The target was a methylated-DNA-[protein]-cysteine S-methyltransferase DNA binding domain-containing protein from the Microgenomates group: MKLDKVFEIVSKIPKGKVMTYGQIAKILDTNPRLVGFALHRNKDIEKVPCHRVVKSDGHLATGYAHGGIEKQRDKLEQEGILFAGNRIDLQKSLFS

The starting binder was a nanobody (VHH): EVQLVESGGGLVQAGGSLRLSCVASGIPVRFNTMAWYRQPPGNERDWVATIMHDLPIYADSVKGRFTVSRDNAKNTLYLQMNSLEPEDTATYYCWDYQNDIWGQGTLVTVSS

The two are predicted to dock like this:
Amino acid sequence: MKLDKVFEIVSKIPKGKVMTYGQIAKILDTNPRLVGFALHRNKDIEKVPCHRVVKSDGHLATGYAHGGIEKQRDKLEQEGILFAGNRIDLQKSLFS
Amino acid sequence: EVQLVESGGGLVQAGGSLRLSCVASGIPVRFNTMAWYRQPPGNERDWVATIMHDLPIYADSVKGRFTVSRDNAKNTLYLQMNSLEPEDTATYYCWDYQNDIWGQGTLVTVSS
């Protein structure tokens, strides 16, 4: 699986929405760990907003490469994503 | 019951065009994430294109040559394939993400 396919999908996630690692993995016929690996190597967070990719349970992944969970949460909140505790309401925020 | 039925495959000369159709029943195609895959002879199934809402996404090998679209009135997903190459020879499958349902496939053969 090529890194650029993950980046292409993620680049299309609109502000105020998220996708899950599992969702992307299923589209690309791969597994969520490989999606996470690809996003960890993202060099251009303005073109590829990897902060908009979250776990299937609505929690943020501990391995967000550009400042960790707190930075990822800050970015998502600035974009209008609402958290209940440490979890995003995927019914409201999931791009599908 | 959700079913997907592909059609439009056939034999075509290199450089030619085909349009594949995937007629869905039991679901509306309008809001679903749907995709096209292909399985070349003797190889694993490869991702070709996905449409999410109104957003098409393509594999690099087909970008600029293939177009995915849908017709909500006919409940049909399309794959327009232009500038076909022998490497495009495969059985093409339609897939629905929400139900994890595949069609039966339609064979495309591109001769040189």

The site comprised the target's helical residues Asp4, Lys5, Glu8, Ile9, Lys12, Gln23, Lys26, Ile27 and Leu28, along with loop residues Lys2, Met19, Asp29, Phe95 and Ser96. Numbering is sequential along each chain and follows no antibody scheme. All structures and outcomes here were computed, not measured, and real binding may differ. Each round mutated the template, meaning the best design so far. The first template was the starting nanobody, which could not be placed reliably on the target.

Round 1 tested W95E in CDR3 and was predicted to be deleterious. A large aromatic side chain gave way to a smaller, negatively charged one. Neither version had a dependable pose, so contacts could not explain the drop.

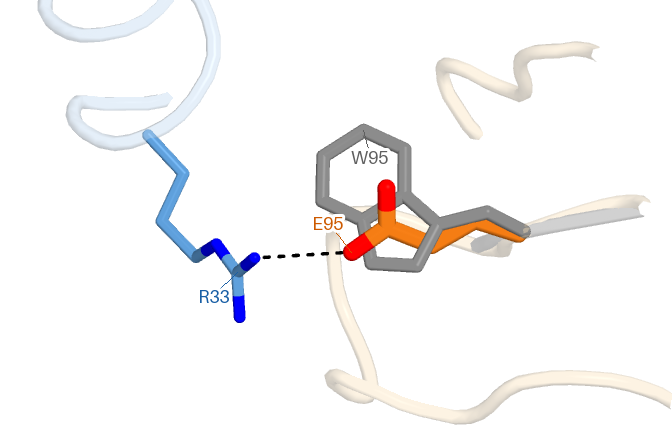
W95E near target Arg33, with the old binder laid onto the new pose, the old side chain in gray, the new one in orange and the target residue in blue. The close-ups each come from a single predicted structure, whose polar contacts are dashed; only those that persist from model to model count as bonds in the text.

Round 2 made I57V in CDR2, and predicted binding was essentially unchanged. The valine, one carbon smaller than isoleucine, only grazed target Lys5 and Glu8. Such light contact apparently offered little, and the mutation was not kept.

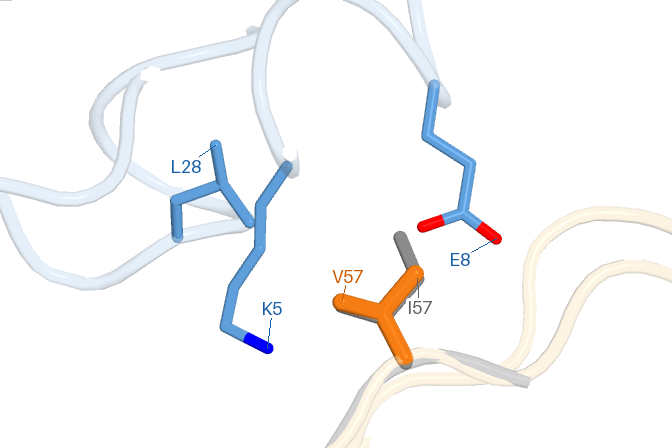
I57V with target Lys5, Glu8 and Leu28, the old binder laid onto the new pose.

Round 3 combined L55T, I57F and Y58A in CDR2 and was predicted to be neutral. Position 55 became polar, position 57 gained an aromatic ring and position 58 lost one, but the nanobody still had no settled position on the target.

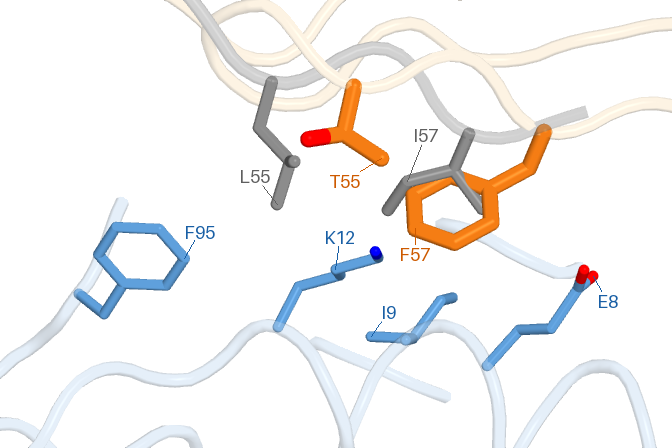
I57F and L55T with target Glu8, Ile9, Lys12 and Phe95.

In round 4, T33V in CDR1 ranked lower. Exchanging a hydroxyl for a methyl group preserved the side chain's shape while removing its ability to hydrogen bond. With both poses uncertain, the loss could not be traced to a contact.

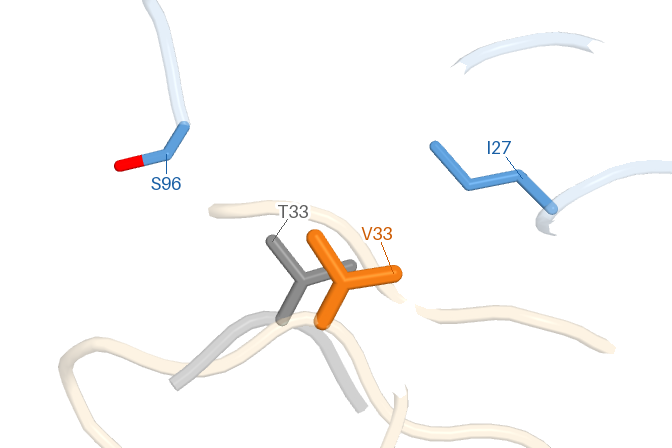
T33V with target Ile27 and Ser96.

Round 5 introduced Y97F in CDR3, which reduced predicted binding. The ring stayed and only its hydroxyl was removed. That group may have been useful, but there was no trustworthy interface in which to find a partner for it.

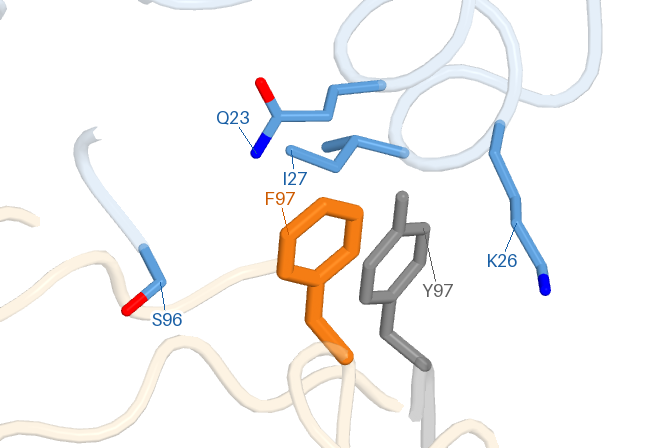
Y97F with target Gln23, Lys26, Ile27 and Ser96.

Round 6, M52G in CDR2, ranked worse. Glycine removed a long hydrophobic side chain and would be expected to loosen the backbone. Either effect could have mattered, and the unresolved poses did not distinguish them.

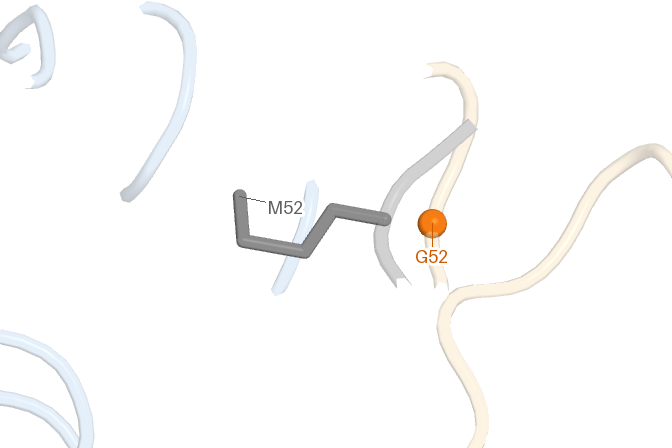
M52G with the old binder laid onto the new pose and no target residue close enough to draw.

Round 7 tried W95I in CDR3 and ranked about level with the template. The placement remained uncertain. Since isoleucine was tolerated where glutamate had not been, hydrophobic character may have counted for more than the ring itself at binder position 95.

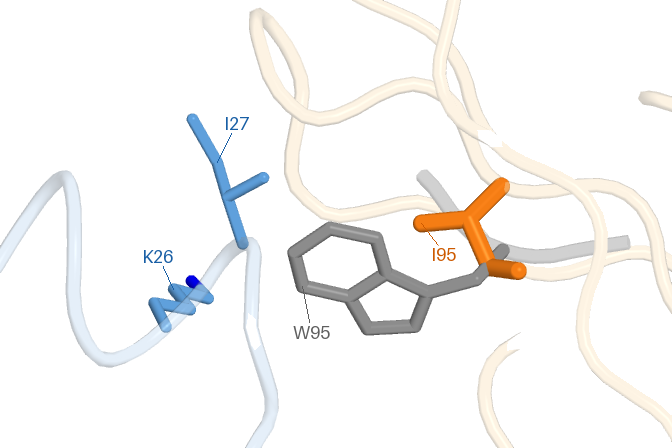
W95I with target Lys26 and Ile27.

Round 8 joined T33L in CDR1 with W95V and D100W in CDR3, a set predicted to be deleterious. It replaced a polar and an acidic residue with bulkier hydrophobic ones and shrank position 95. No reliable pose emerged, and the effect could not be assigned to any one mutation.

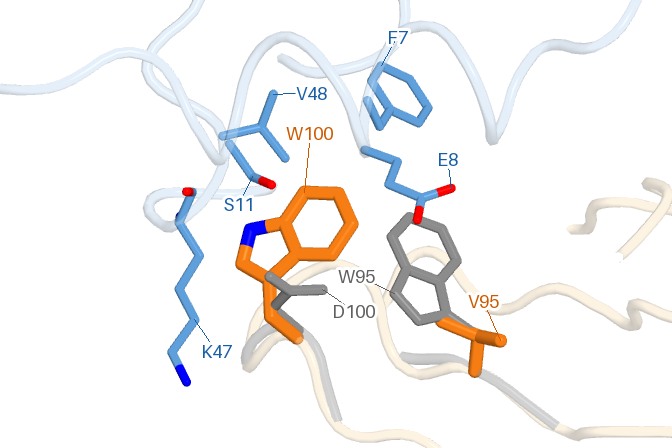
D100W and W95V with target Phe7, Glu8, Ser11, Lys47 and Val48, the old binder laid onto the new pose.

In round 9, Y97H in CDR3 left predicted binding about the same. The histidine rested against target Gln23, a reasonable neighbor for a small polar ring, whereas the tyrosine had no well-defined placement. The contact brought no net gain, so the binder kept Tyr97.

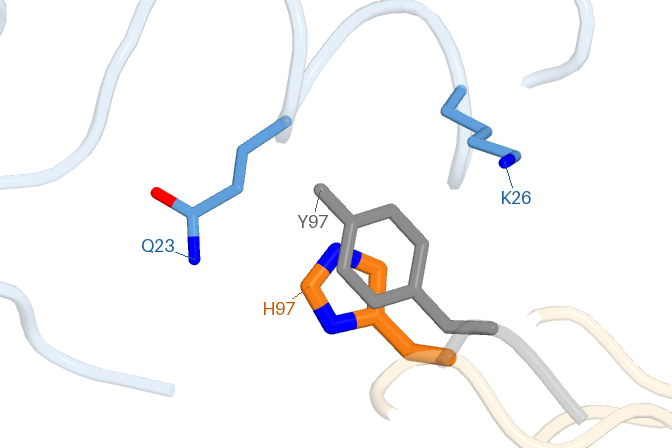
Y97H with target Gln23 and Lys26.

Round 10 made I57K in CDR2 and ranked lower. A branched hydrophobic residue became long and positively charged. There were no dependable contacts to interpret, though the neutral results with valine and with the set containing phenylalanine suggested that nonpolar residues suited this position better.

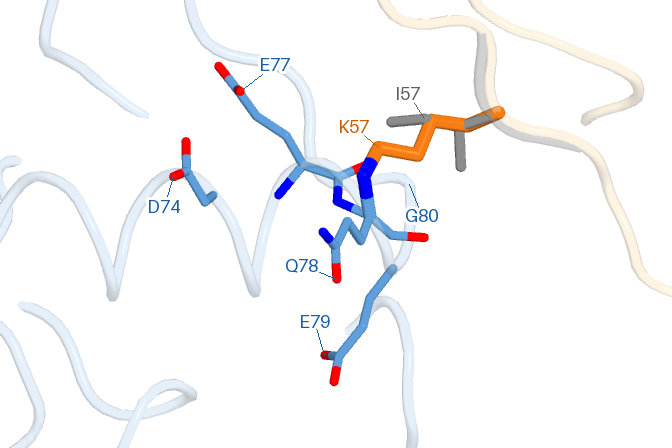
I57K with target Asp74, Glu77, Gln78, Glu79 and Gly80, the old binder laid onto the new pose.

Round 11 tested P56G in CDR2 and was predicted to be beneficial. Gly56 itself made no consistent contact with the target. In this variant, however, binder His53 lay against target Phe95, and binder Ile57 against target Lys5 and Ile9. Replacing a rigid proline with a flexible glycine may have let the loop present these neighbors to the site. The P56G variant became the template.

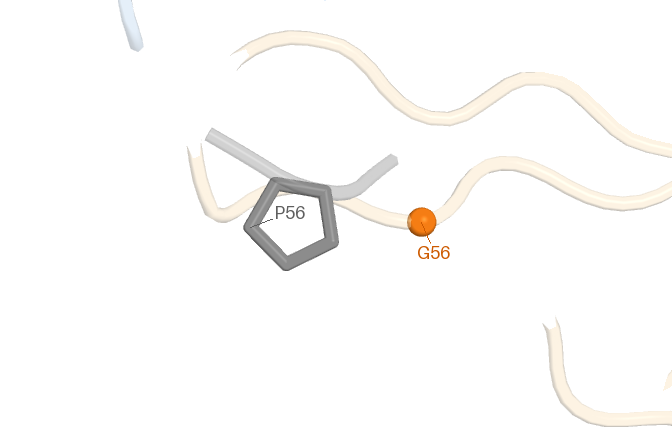
P56G, with no target residue close enough to draw.

Round 12 combined H53R and I57V in CDR2 with N99T in CDR3, and the result ranked far higher. Arg53 kept the histidine's packing against target Phe95 and added a hydrogen bond to the backbone of target Ser96. Val57 retained contact with target Lys5 and Ile9 and also reached Leu28. Binder position 99 had no persistent target contact before or after.

Elsewhere, binder Trp47 settled against target Lys5 and binder Leu55 against target Ile9, while binder Lys63 no longer sat near the like charge of target Lys5. The pattern suggested a closer hydrophobic fit with less repulsion, although this round alone could not separate the three mutations. All were carried into the new template.

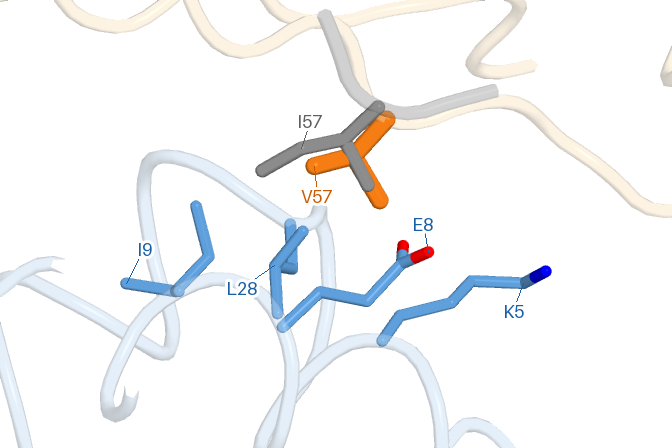
I57V with target Lys5, Glu8, Ile9 and Leu28.

In round 13, the V57D variant in CDR2 was predicted to bind far more weakly. Valine had nestled among target Lys5, Ile9 and Leu28, and with aspartate the complex lost its defined pose. Burying a carboxylate against nonpolar side chains, with target Glu8 nearby, probably cost more than any attraction to the lysine could repay.

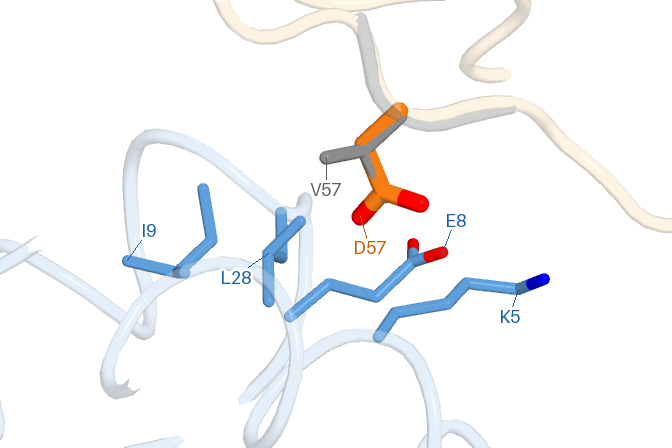
V57D with target Lys5, Glu8, Ile9 and Leu28, the variant laid onto the earlier design's pose.

Round 14 brought together T50Y in CDR2 and W95A and D100Q in CDR3, and predicted binding was greatly reduced. In the template, Thr50 packed against target Ile27 and hydrogen bonded to its backbone. Binder Trp95 leaned on target Lys26, with which binder Asp100 formed a salt bridge. The variant could no longer be placed with confidence. Tyrosine may have crowded a close backbone contact, while alanine removed packing surface and glutamine removed the complementary charge, but their separate contributions were unknown.

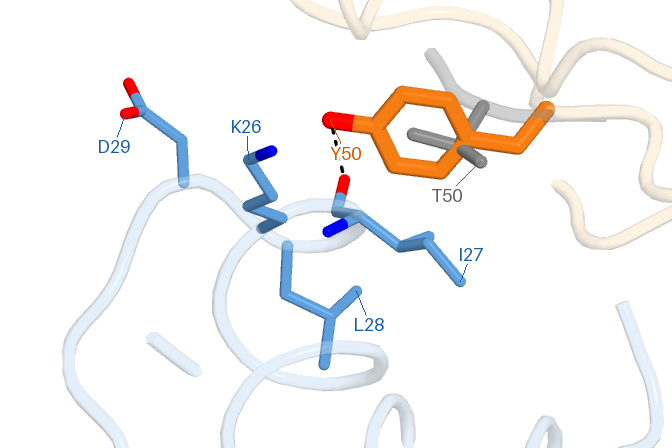
T50Y with target Lys26, Ile27, Leu28 and Asp29.

Round 15 made N32H in CDR1, which improved predicted binding. Neither asparagine nor histidine held a steady contact with the target, so the contacts did not explain the gain. An indirect effect on loop shape was possible. His32 was added to the template.

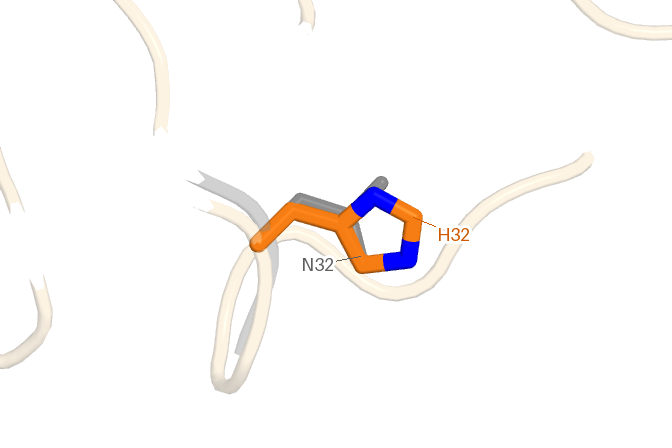
N32H, with no target residue near enough to be shown.

Round 16 tested R53H, L55P and G56E in CDR2 and ranked far worse. In the template, Arg53 engaged target Phe95 and Ser96, Leu55 lay across target Glu8, Ile9 and Lys12, and Gly56 just brushed target Glu8. The variant had no reliable pose. Proline could have removed the leucine's packing and constrained the loop, and glutamate could have been repelled by target Glu8, but the round isolated none of these effects.

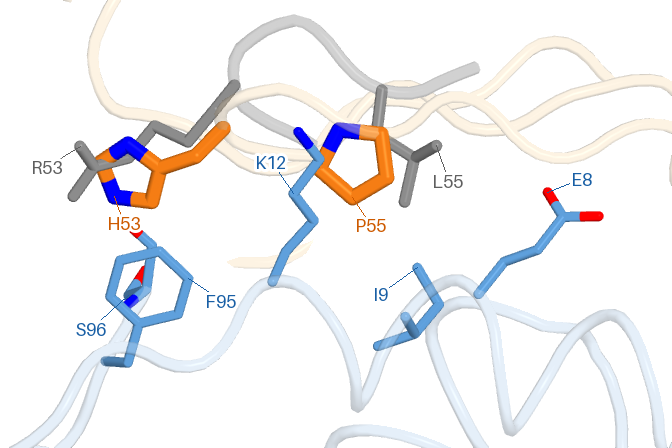
L55P and R53H with target Glu8, Ile9, Lys12, Phe95 and Ser96, the variant laid onto the earlier design's pose.

Round 17 made R53H alone and was predicted to be neutral. Like arginine, histidine packed against target Phe95 and hydrogen bonded to the backbone of target Ser96, and it also packed against that serine. Either side chain could apparently do this job. That pointed to L55P, G56E or both as the likely problem in round 16, and suggested that H53R had not been the main source of the gain in round 12. The template kept Arg53.

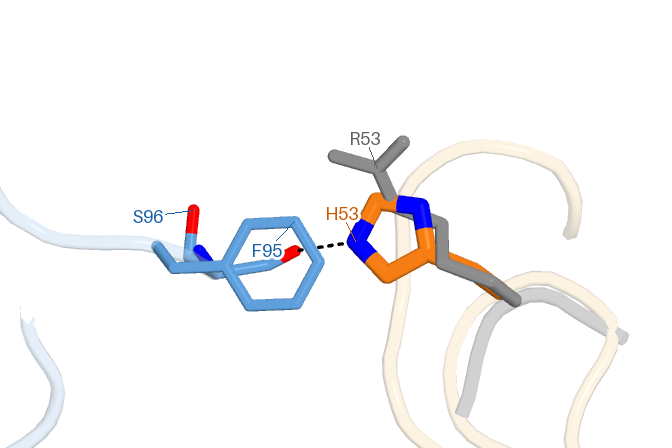
R53H with target Phe95 and Ser96.

Round 18 made V57I in CDR2 and was predicted to be strongly deleterious. Isoleucine still touched target Lys5 and Ile9 but lost the valine's contact with Leu28. Farther away, binder Tyr37 lost its hydrogen bond to target Asp29, and binder Tyr97 no longer packed against target Ile27. The extra carbon seemed to shift how the whole nanobody sat, which supported a substantial role for I57V in round 12. The same two residues had ranked alike in round 2, perhaps because such a small size difference mattered only once the rest of the binder supported a defined interface. Val57 stayed.

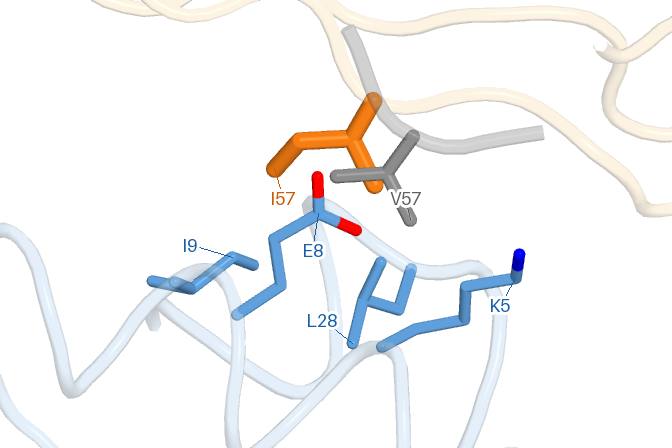
V57I with target Lys5, Glu8, Ile9 and Leu28.

The best design overall came from round 15 and carried N32H, H53R, P56G, I57V and N99T: EVQLVESGGGLVQAGGSLRLSCVASGIPVRFHTMAWYRQPPGNERDWVATIMRDLGVYADSVKGRFTVSRDNAKNTLYLQMNSLEPEDTATYYCWDYQTDIWGQGTLVTVSS

It ranked far higher than the starting nanobody, and its interface was predicted with confidence. All three CDRs took part, together with framework residues Tyr37, Trp47 and Asp60.

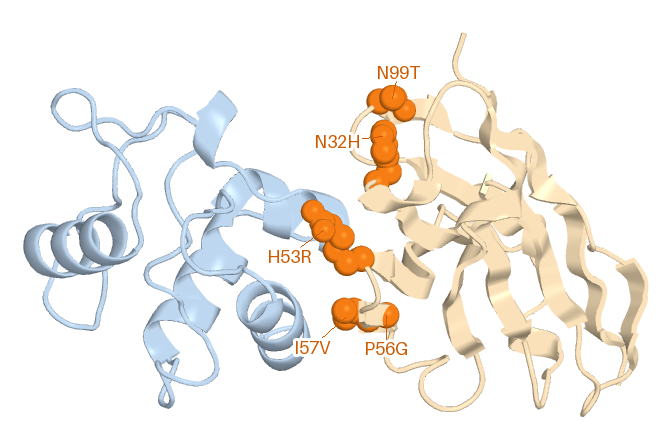
The whole final complex, with the target in pale blue, the binder in pale orange and the side chains that differ from the start as orange spheres.

Against this target, the predictions favored a closely fitted hydrophobic CDR2. The clearest preference was for a small, branched valine at binder position 57, set against target Lys5, Ile9 and Leu28. Beside it, binder Leu55 covered target Glu8, Ile9 and Lys12, and binder Met52 met target Ile9, Met19 and Phe95. Position 53 accepted arginine or histidine, each able to pack against target Phe95 and hydrogen bond to the Ser96 backbone. Glycine at binder position 56 and histidine at 32 were also favored, probably for indirect reasons.

A second modelled patch centered on target Ile27, which was contacted by binder Thr33, Thr50, Trp95 and Tyr97. Here the favored design used small threonines, with Thr50 bonding to the target backbone, and aromatic rings that also covered target Lys26. In the framework, Trp47 lay across target Lys2, Lys5, Leu28 and Asp29, and binder Tyr37 hydrogen bonded to that aspartate. Binder Asp54, Asp60 and Asp100 formed salt bridges with target Lys12, Lys5 and Lys26, respectively, although none was tested alone.

The predictions disfavored charge at binder position 57 and, once the interface had formed, even the extra bulk of isoleucine. They also went against proline at 56 and, in the starting design, against W95E, T33V, Y97F and M52G. With less certainty about individual mutations, they argued against proline at 55 together with glutamate at 56, and against enlarging position 50 while stripping away the binder's aromatic and acidic partners for target Lys26.